User: The target here is a cystatin domain-containing protein from Paramecium, and the binder is a three-helix minibinder. These are the two starting sequences.
Target: MGGWAVVEVDQSHHQVLAVVHHGINQHLGSHHQTFKIIEVRHQVVAGTNYQFILETEDHKRIQVKVFEPLPHTNQPAHVTAAVYL
Starting binder: SRAEQLAILREIKEPTINYLENSKDPDAKELLKIFKEQMGLFLTSKSPYMSRKYLQFMVQLYQNIKASQ

Predicted starting complex, target first:
């Protein structure tokens, strides 16, 4: 349960990225327009932690950490860390 | 569809509950409680959007369990 799982990319991951798009740019100090998912891992806690490896429109690689609270809380996912690789 | 969602739940329910009930992980008791709560919310939800979110969480927990084995 405490471990991370590499998972198949699906529409839910694209929805998470749509929610946190601005937060990623905020953390990086950037204005990237698109993020292509290279890899996603998740870890279920009281909510879900994600680690994304993304490729930007200008072919840079970034690692982004996101927390998504439990569904019934109606709280949006948010970026907890973002770095260029 | 709701029928596909119920089929998914039927597949993941017993393996998830059984694993968490027998786990020595200190978080297992909390996760079992959360899983059961999400299941209750899923079974009573009239919102297609929220139903997908409840089921998605349950599937994520199942996937983490499978990855740990």
What does the site look like?

Model: It combines three stretches of the target: the N-terminal loop (M1 to A5), the strand and turn from H42 to T48 with Y50 nearby, and the segment from E68 to H72. Much of it is greasy, with M1, V44, V45, A46, L70 and P71 exposed, but H42, T48, Y50, E68 and H72 offer polar partners, as does the backbone. The binder's helix 3 covers the middle, while helices 1 and 2 reach M1 and helix 2 also reaches L70 and H72. Both the structures and the verdicts on binding discussed here come from computation, not from experiment.

User: The first candidate has four mutations: Y to L at position 19, Q to N at 56, Q to M at 60 and I to V at 65. What do the old residues do?

Model: Binder Y19 rests against the target's M1, and I65 grazes it. Q56 skims S12, Y50 and E68. Q60 does more: its side chain hydrogen-bonds to T48 and Y50, its backbone bonds to H42, and it packs against H42 and T48. The candidate is predicted to bind much more weakly, so the starting design remains the incumbent. The model finds no reliable placement, so the new contacts can't be read. Methionine's inability to replace glutamine's side-chain hydrogen bonds may contribute, but four changes are tangled together.

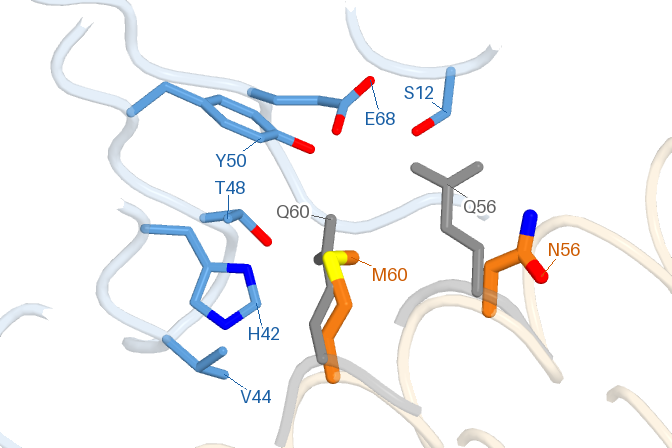
Q to M at 60 and Q to N at 56, old side chains gray and new ones orange, near the target's H42, T48, Y50 and E68 in blue. Each close-up shows one of several predicted models, with close polar atoms joined by dashes; the text follows the consensus of the predictions, so the two can differ.

User: Next, L to F at position 31 with N to Q at 64?

Model: L31 sits in helix 2 against the target's M1 and V45. N64, in helix 3, is a hub: its side chain hydrogen-bonds to the backbone of G3, H42 and V44 and to H42's side chain, and it packs on V44. With both mutations, binding is predicted to be much weaker, and the incumbent stands. Again the pose is too uncertain to show what replaces those contacts. Glutamine keeps the amide group but is longer, which may not suit so crowded a set of bonds; the pair can't separate that from the effect of phenylalanine.

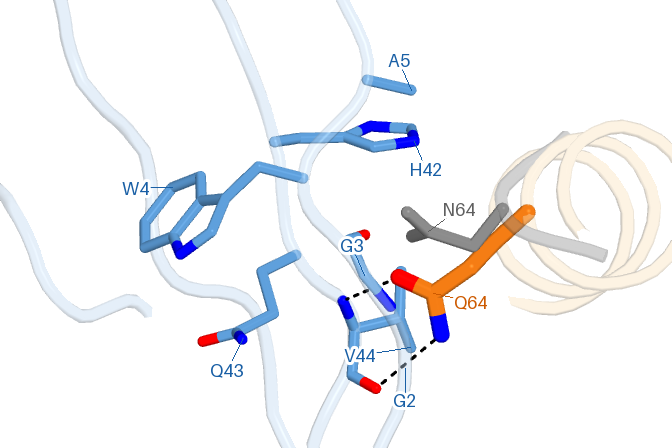
N to Q at position 64, beside the target's G3, H42 and V44.

User: What about a single mutation, Q to Y at position 63?

Model: Q63 lies in helix 3, against the target's H42. Changing it alone is predicted to weaken binding greatly, and the incumbent is kept. Y63 finds no lasting hold on the target, and its neighbors suffer: Q60 no longer packs on T48, and N64 loses its hydrogen bonds to both the backbone and side chain of H42. A likely reason is that the ring is too bulky for this spot.

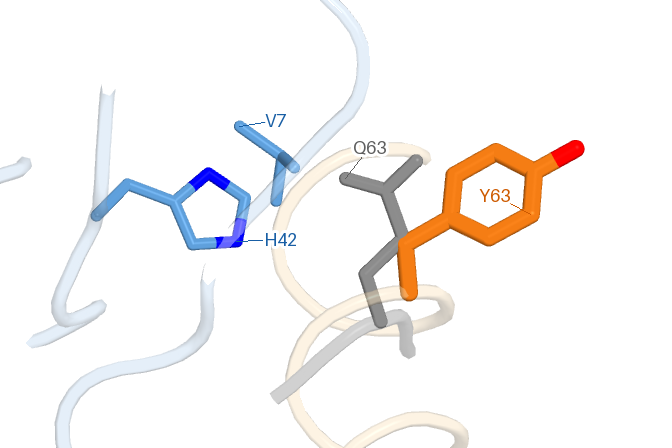
Q to Y at position 63, with the target's V7 and H42.

User: Then four at once: L to Q at 31, Q to M at 38, Y to F at 54 and Q to E at 63?

Model: In the incumbent, L31 covers M1 and V45, Q38 hydrogen-bonds to H72, Y54 packs against P71 and H72, and Q63 touches H42. This candidate, too, is predicted to bind far more weakly than the incumbent, which carries on unchanged. No trustworthy pose emerges, so its contacts stay unknown. One plausible factor is the polar glutamine at 31, facing greasy M1 and V45, but no single mutation can be blamed.

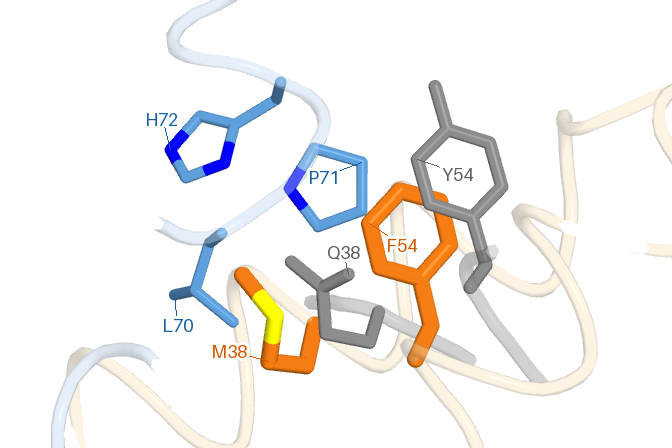
Q to M at 38 and Y to F at 54, around the target's L70, P71 and H72.

User: Now L to F at position 31 again, this time with F to Q at 57?

Model: F57 is the large greasy contact of helix 3, lying across the target's V44, G47, L70 and P71, while L31 covers M1 and V45. The pair is predicted to bind much more weakly, leaving the incumbent in place. Here the contacts are readable. F31 keeps M1 and V45 and adds V44. Q57 hydrogen-bonds to T48 and to the backbone of G47 and still touches L70 and P71, but it no longer packs on V44 or G47. Elsewhere, the backbone bond from Q60 to H42 and the N64 bond to H42's backbone disappear. Perhaps the new polar bonds don't repay the lost aromatic surface.

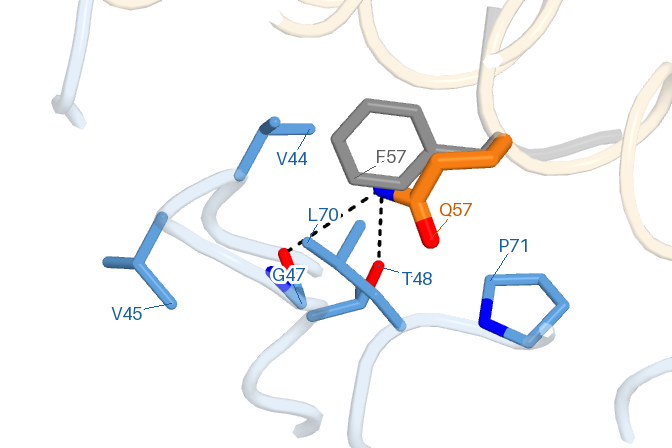
F to Q at position 57, over the target's V44, G47, T48, L70 and P71.

User: Position 63 again: Q to F, alone?

Model: The old glutamine is the one resting on H42. Its replacement is predicted to make binding much weaker, so the incumbent holds. F63 gains no steady contact of its own. N64 now packs on H42 but loses both hydrogen bonds to it, and Q60 lets go of T48. Since F and Y fare alike here, the bulk of the ring looks a likelier culprit than tyrosine's hydroxyl.

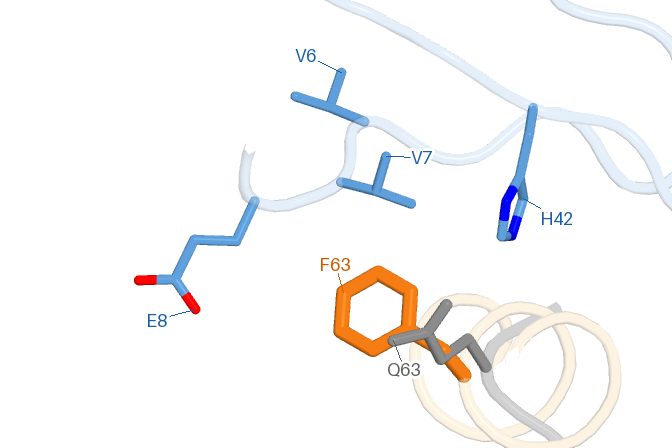
Q to F at position 63, near the target's V7 and H42.

User: The next candidate takes D to E at 25, D to E at 27, L to Y at 41 and K to R at 53. What is there beforehand?

Model: D25 touches the target's M1, and D27 has no lasting contact. L41 packs on H72, while K53 forms a salt bridge with E68 and lies against P71. Together, the four mutations are predicted to bind more tightly, and this candidate becomes the incumbent. E25, Y41 and R53 keep the contacts of the residues they replace, including the salt bridge, and E27 now reaches M1. I65 also packs on M1, and the S68 side chain bonds to M1's backbone. Glutamate's extra length may explain the new contact at 27, but credit for the gain belongs to the group.

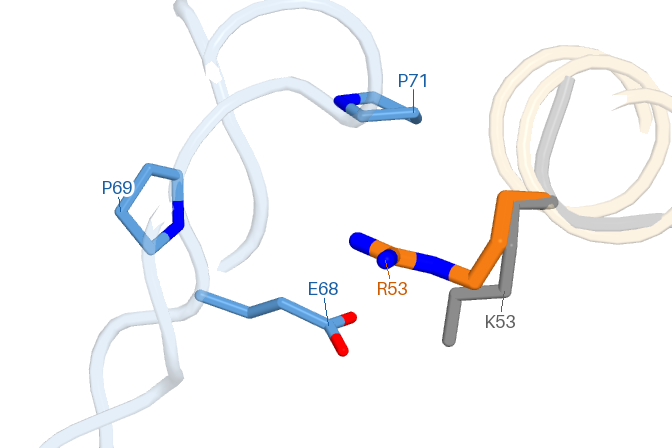
K to R at position 53, facing the target's E68 and P71.

User: From that incumbent, I to L at 34, R to T at 52, Q to Y at 56 and F to N at 57?

Model: I34 fills in against A46 and L70, R52 brushes Q15, Q56 skims S12, Y50 and E68, and F57 covers V44, G47, L70 and P71. The combination is predicted to bind much more weakly and isn't carried forward. Its pose is unreliable, so the new contacts are unknown. Small, polar asparagine is a poor stand-in for phenylalanine on a greasy patch, which may be part of the story, though three other mutations came with it.

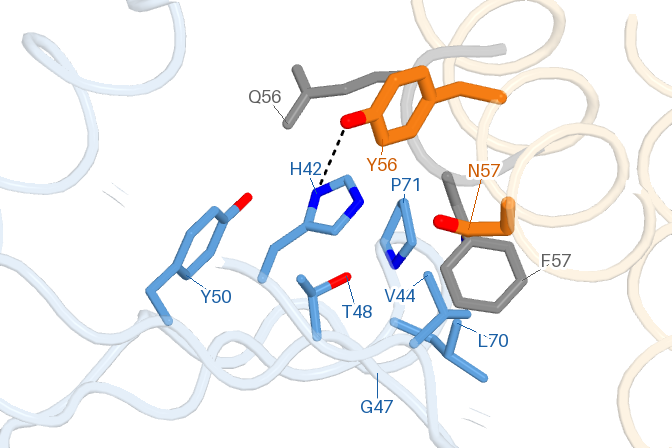
F to N at 57 and Q to Y at 56, by the target's V44, Y50, L70 and P71.

User: And I to V at position 34 by itself?

Model: The isoleucine, in helix 2, packs on the target's A46 and L70. Shortening it is predicted to weaken binding, plainly though less drastically than most changes so far, and the incumbent remains. V34 still meets L70 but loses A46. The likely reason is simple: valine is smaller, so it covers less greasy surface.

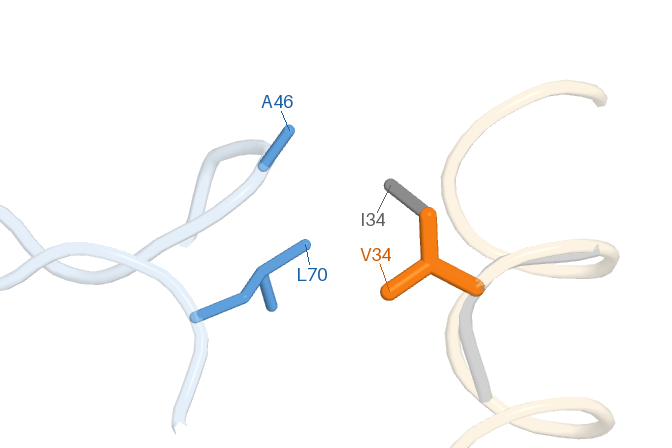
I to V at position 34, against the target's A46 and L70.

User: How about L to M at 61 with N to K at 64?

Model: L61 packs on the target's M1 and V44. N64 still holds its network of bonds to G3, H42 and V44. The double mutant is predicted to bind far less tightly, so the incumbent is retained. No dependable pose shows where M61 and K64 go. Lysine is long and charged where asparagine is compact and neutral, a plausible problem, but the methionine isn't tested apart from it.

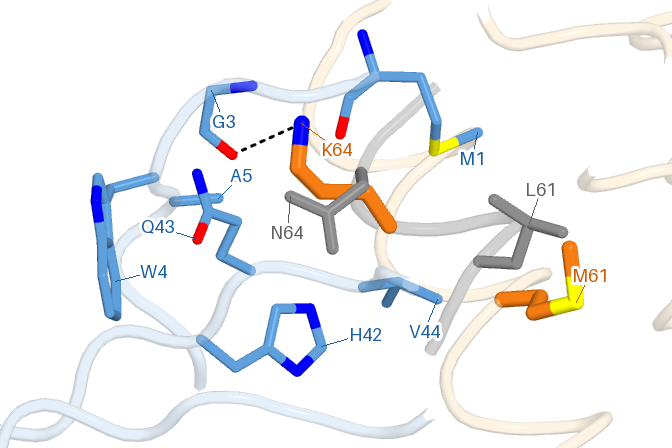
N to K at 64 and L to M at 61, near the target's M1, G3, H42 and V44.

User: E to D at position 27, plus L to I at 31?

Model: Both old residues pack on M1, and L31 also covers V45. Although these look like mild swaps, the candidate is predicted to bind much more weakly, and the incumbent stays. The model offers no confident arrangement, and the contacts don't explain the size of the drop.

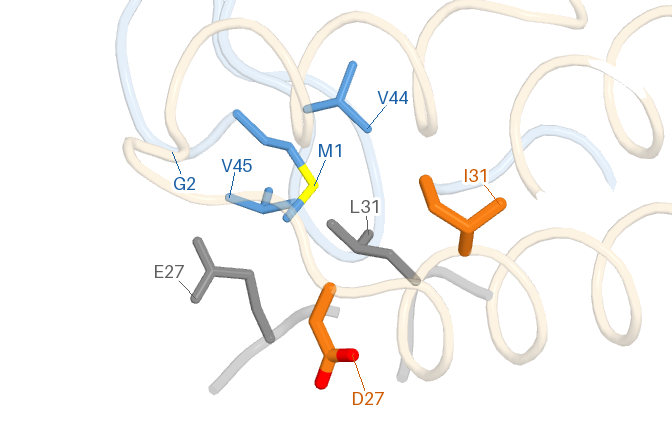
L to I at 31 and E to D at 27, laid onto the earlier design's pose beside the target's M1 and V45.

User: Next: E to L at 27, A to W at 28, R to S at 52 and N to Y at 64?

Model: E27 packs on M1, which A28 only brushes; R52 grazes Q15, and N64 anchors G3, H42 and V44. Predicted binding falls sharply, and the incumbent survives. L27, W28 and S52 have no steady contact. Y64 keeps its bond to G3's backbone and packs on H42, Q43 and V44, but loses the bonds to H42 and V44. L31 gains V44, while Y19, L20 and E25 all come away from M1. Bulky tryptophan may disturb that end of the interface, though this can't be isolated.

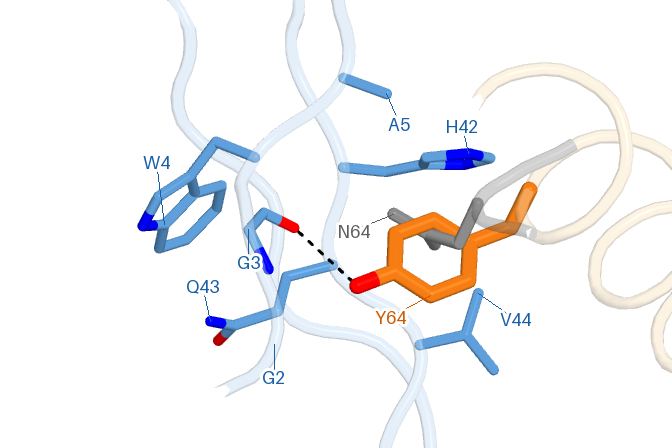
N to Y at position 64, among the target's G3, H42, Q43 and V44.

User: What about M to R at 39 and S to A at 68?

Model: M39 makes no lasting contact with the target; S68 hydrogen-bonds to the backbone of M1. This pair is predicted to bind more tightly and becomes the new incumbent. Yet R39 still has no steady contact, and A68 merely grazes M1, so a bond is lost without a visible replacement. The contacts don't explain the gain, nor which mutation provides it.

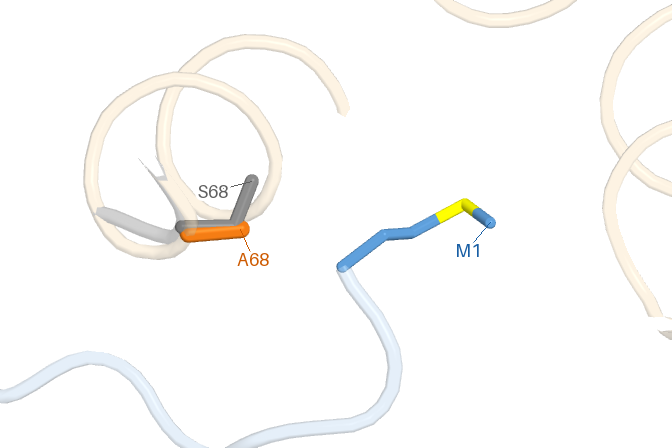
S to A at position 68, next to the target's M1.

User: E to D at 27 once more, now with A to P at 68?

Model: E27 packs on M1, and A68 only just meets it. The candidate is predicted to bind much more weakly; the incumbent keeps its place. D27 actually holds M1 and adds a hydrogen bond to its backbone, and Q69 gains G3. But P68 has no lasting contact, and R53 loses its salt bridge with E68. Proline tends to disrupt helices, a possible reason, though the pair leaves it unproven.

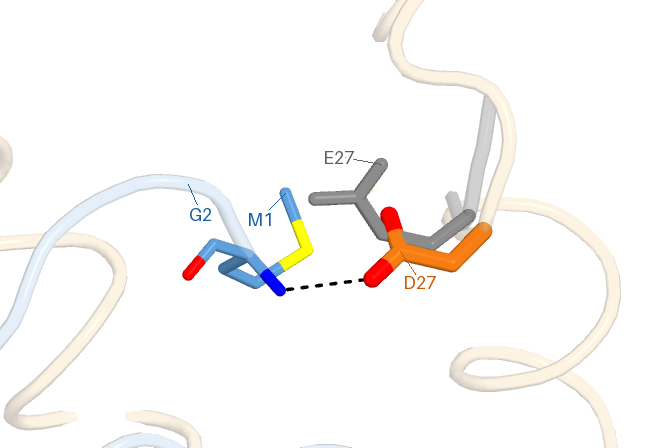
E to D at position 27, with the target's M1 and G2.

User: Then F to Y at position 57, alone?

Model: F57 spans V44, G47, L70 and P71. The tyrosine is predicted to bind more tightly, so it joins the incumbent. Y57 keeps every one of those contacts and adds a side-chain hydrogen bond to the backbone of V45. Being the only change, it earns the credit: the ring is preserved, and its added hydroxyl probably supplies the benefit.

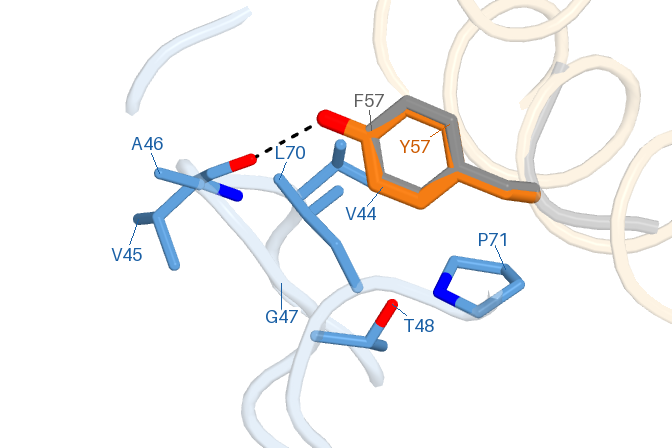
F to Y at position 57, over the target's V44, V45, G47, L70 and P71.

User: And Y to V at 54 together with N to E at 64?

Model: Y54 packs on P71 and H72; N64 bonds to the backbone of G3, H42 and V44 and packs on V44. The two mutations are predicted to weaken binding severely, and the incumbent is unchanged. V54 keeps P71 but loses H72, while E64 keeps V44 but drops its bonds to G3 and H42. Q60 loses its backbone bond to H42 and its packing on T48, and Q63 leaves H42. Valine's smaller, ringless side chain may explain the loss of H72; the shares of the two mutations remain unknown.

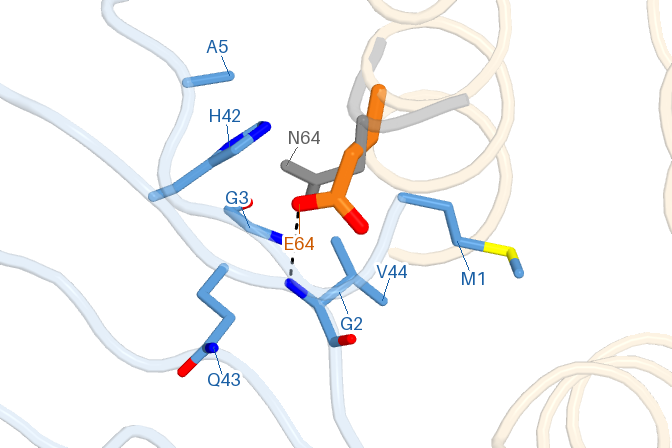
N to E at position 64, around the target's G3, H42 and V44.

User: So which design is the overall best?

Model: It is the incumbent with Y57, which also carries E25, E27, R39, Y41, R53 and A68. It is predicted to bind much more tightly than the starting design.
Final binder: SRAEQLAILREIKEPTINYLENSKEPEAKELLKIFKEQRGYFLTSKSPYMSRRYLQYMVQLYQNIKAAQ

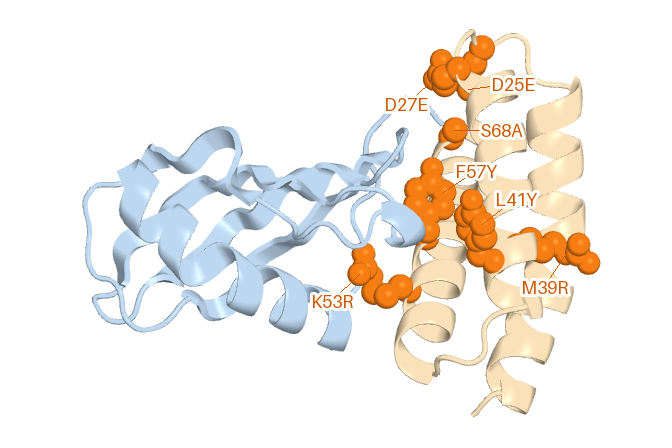
The whole final complex, target pale blue and binder pale orange, with side chains that differ from the start as orange spheres.

User: What does this target want from a binder?

Model: The predictions favor a broad aromatic at 57, best as tyrosine, which covers V44, G47, L70 and P71 and bonds to V45's backbone. Q and N do poorly there, though only in combinations. At 34 they favor isoleucine's full greasy bulk against A46 and L70; valine alone is worse. Position 63 calls for glutamine beside H42, and the aromatics F and Y are best avoided, since each alone upsets its neighbors.

Other lessons are less certain because mutations came together. N64 looks like a compact polar anchor for G3, H42 and V44: every candidate replacing it, with Q, K, Y or E, fares much worse. L31 has a similar record with F, Q and I, which supports keeping leucine against M1 and V45. Q60's bonds to T48 and Y50 also seem worth keeping, as does a positive charge at 53 to pair with E68. Y54 and Y41 suit P71 and H72, and glutamate at 27 can reach M1, although its advantage over aspartate is never isolated. Overall, the predictions favor greasy or aromatic cover over the valines, L70 and P71, with neutral polar side chains kept around H42.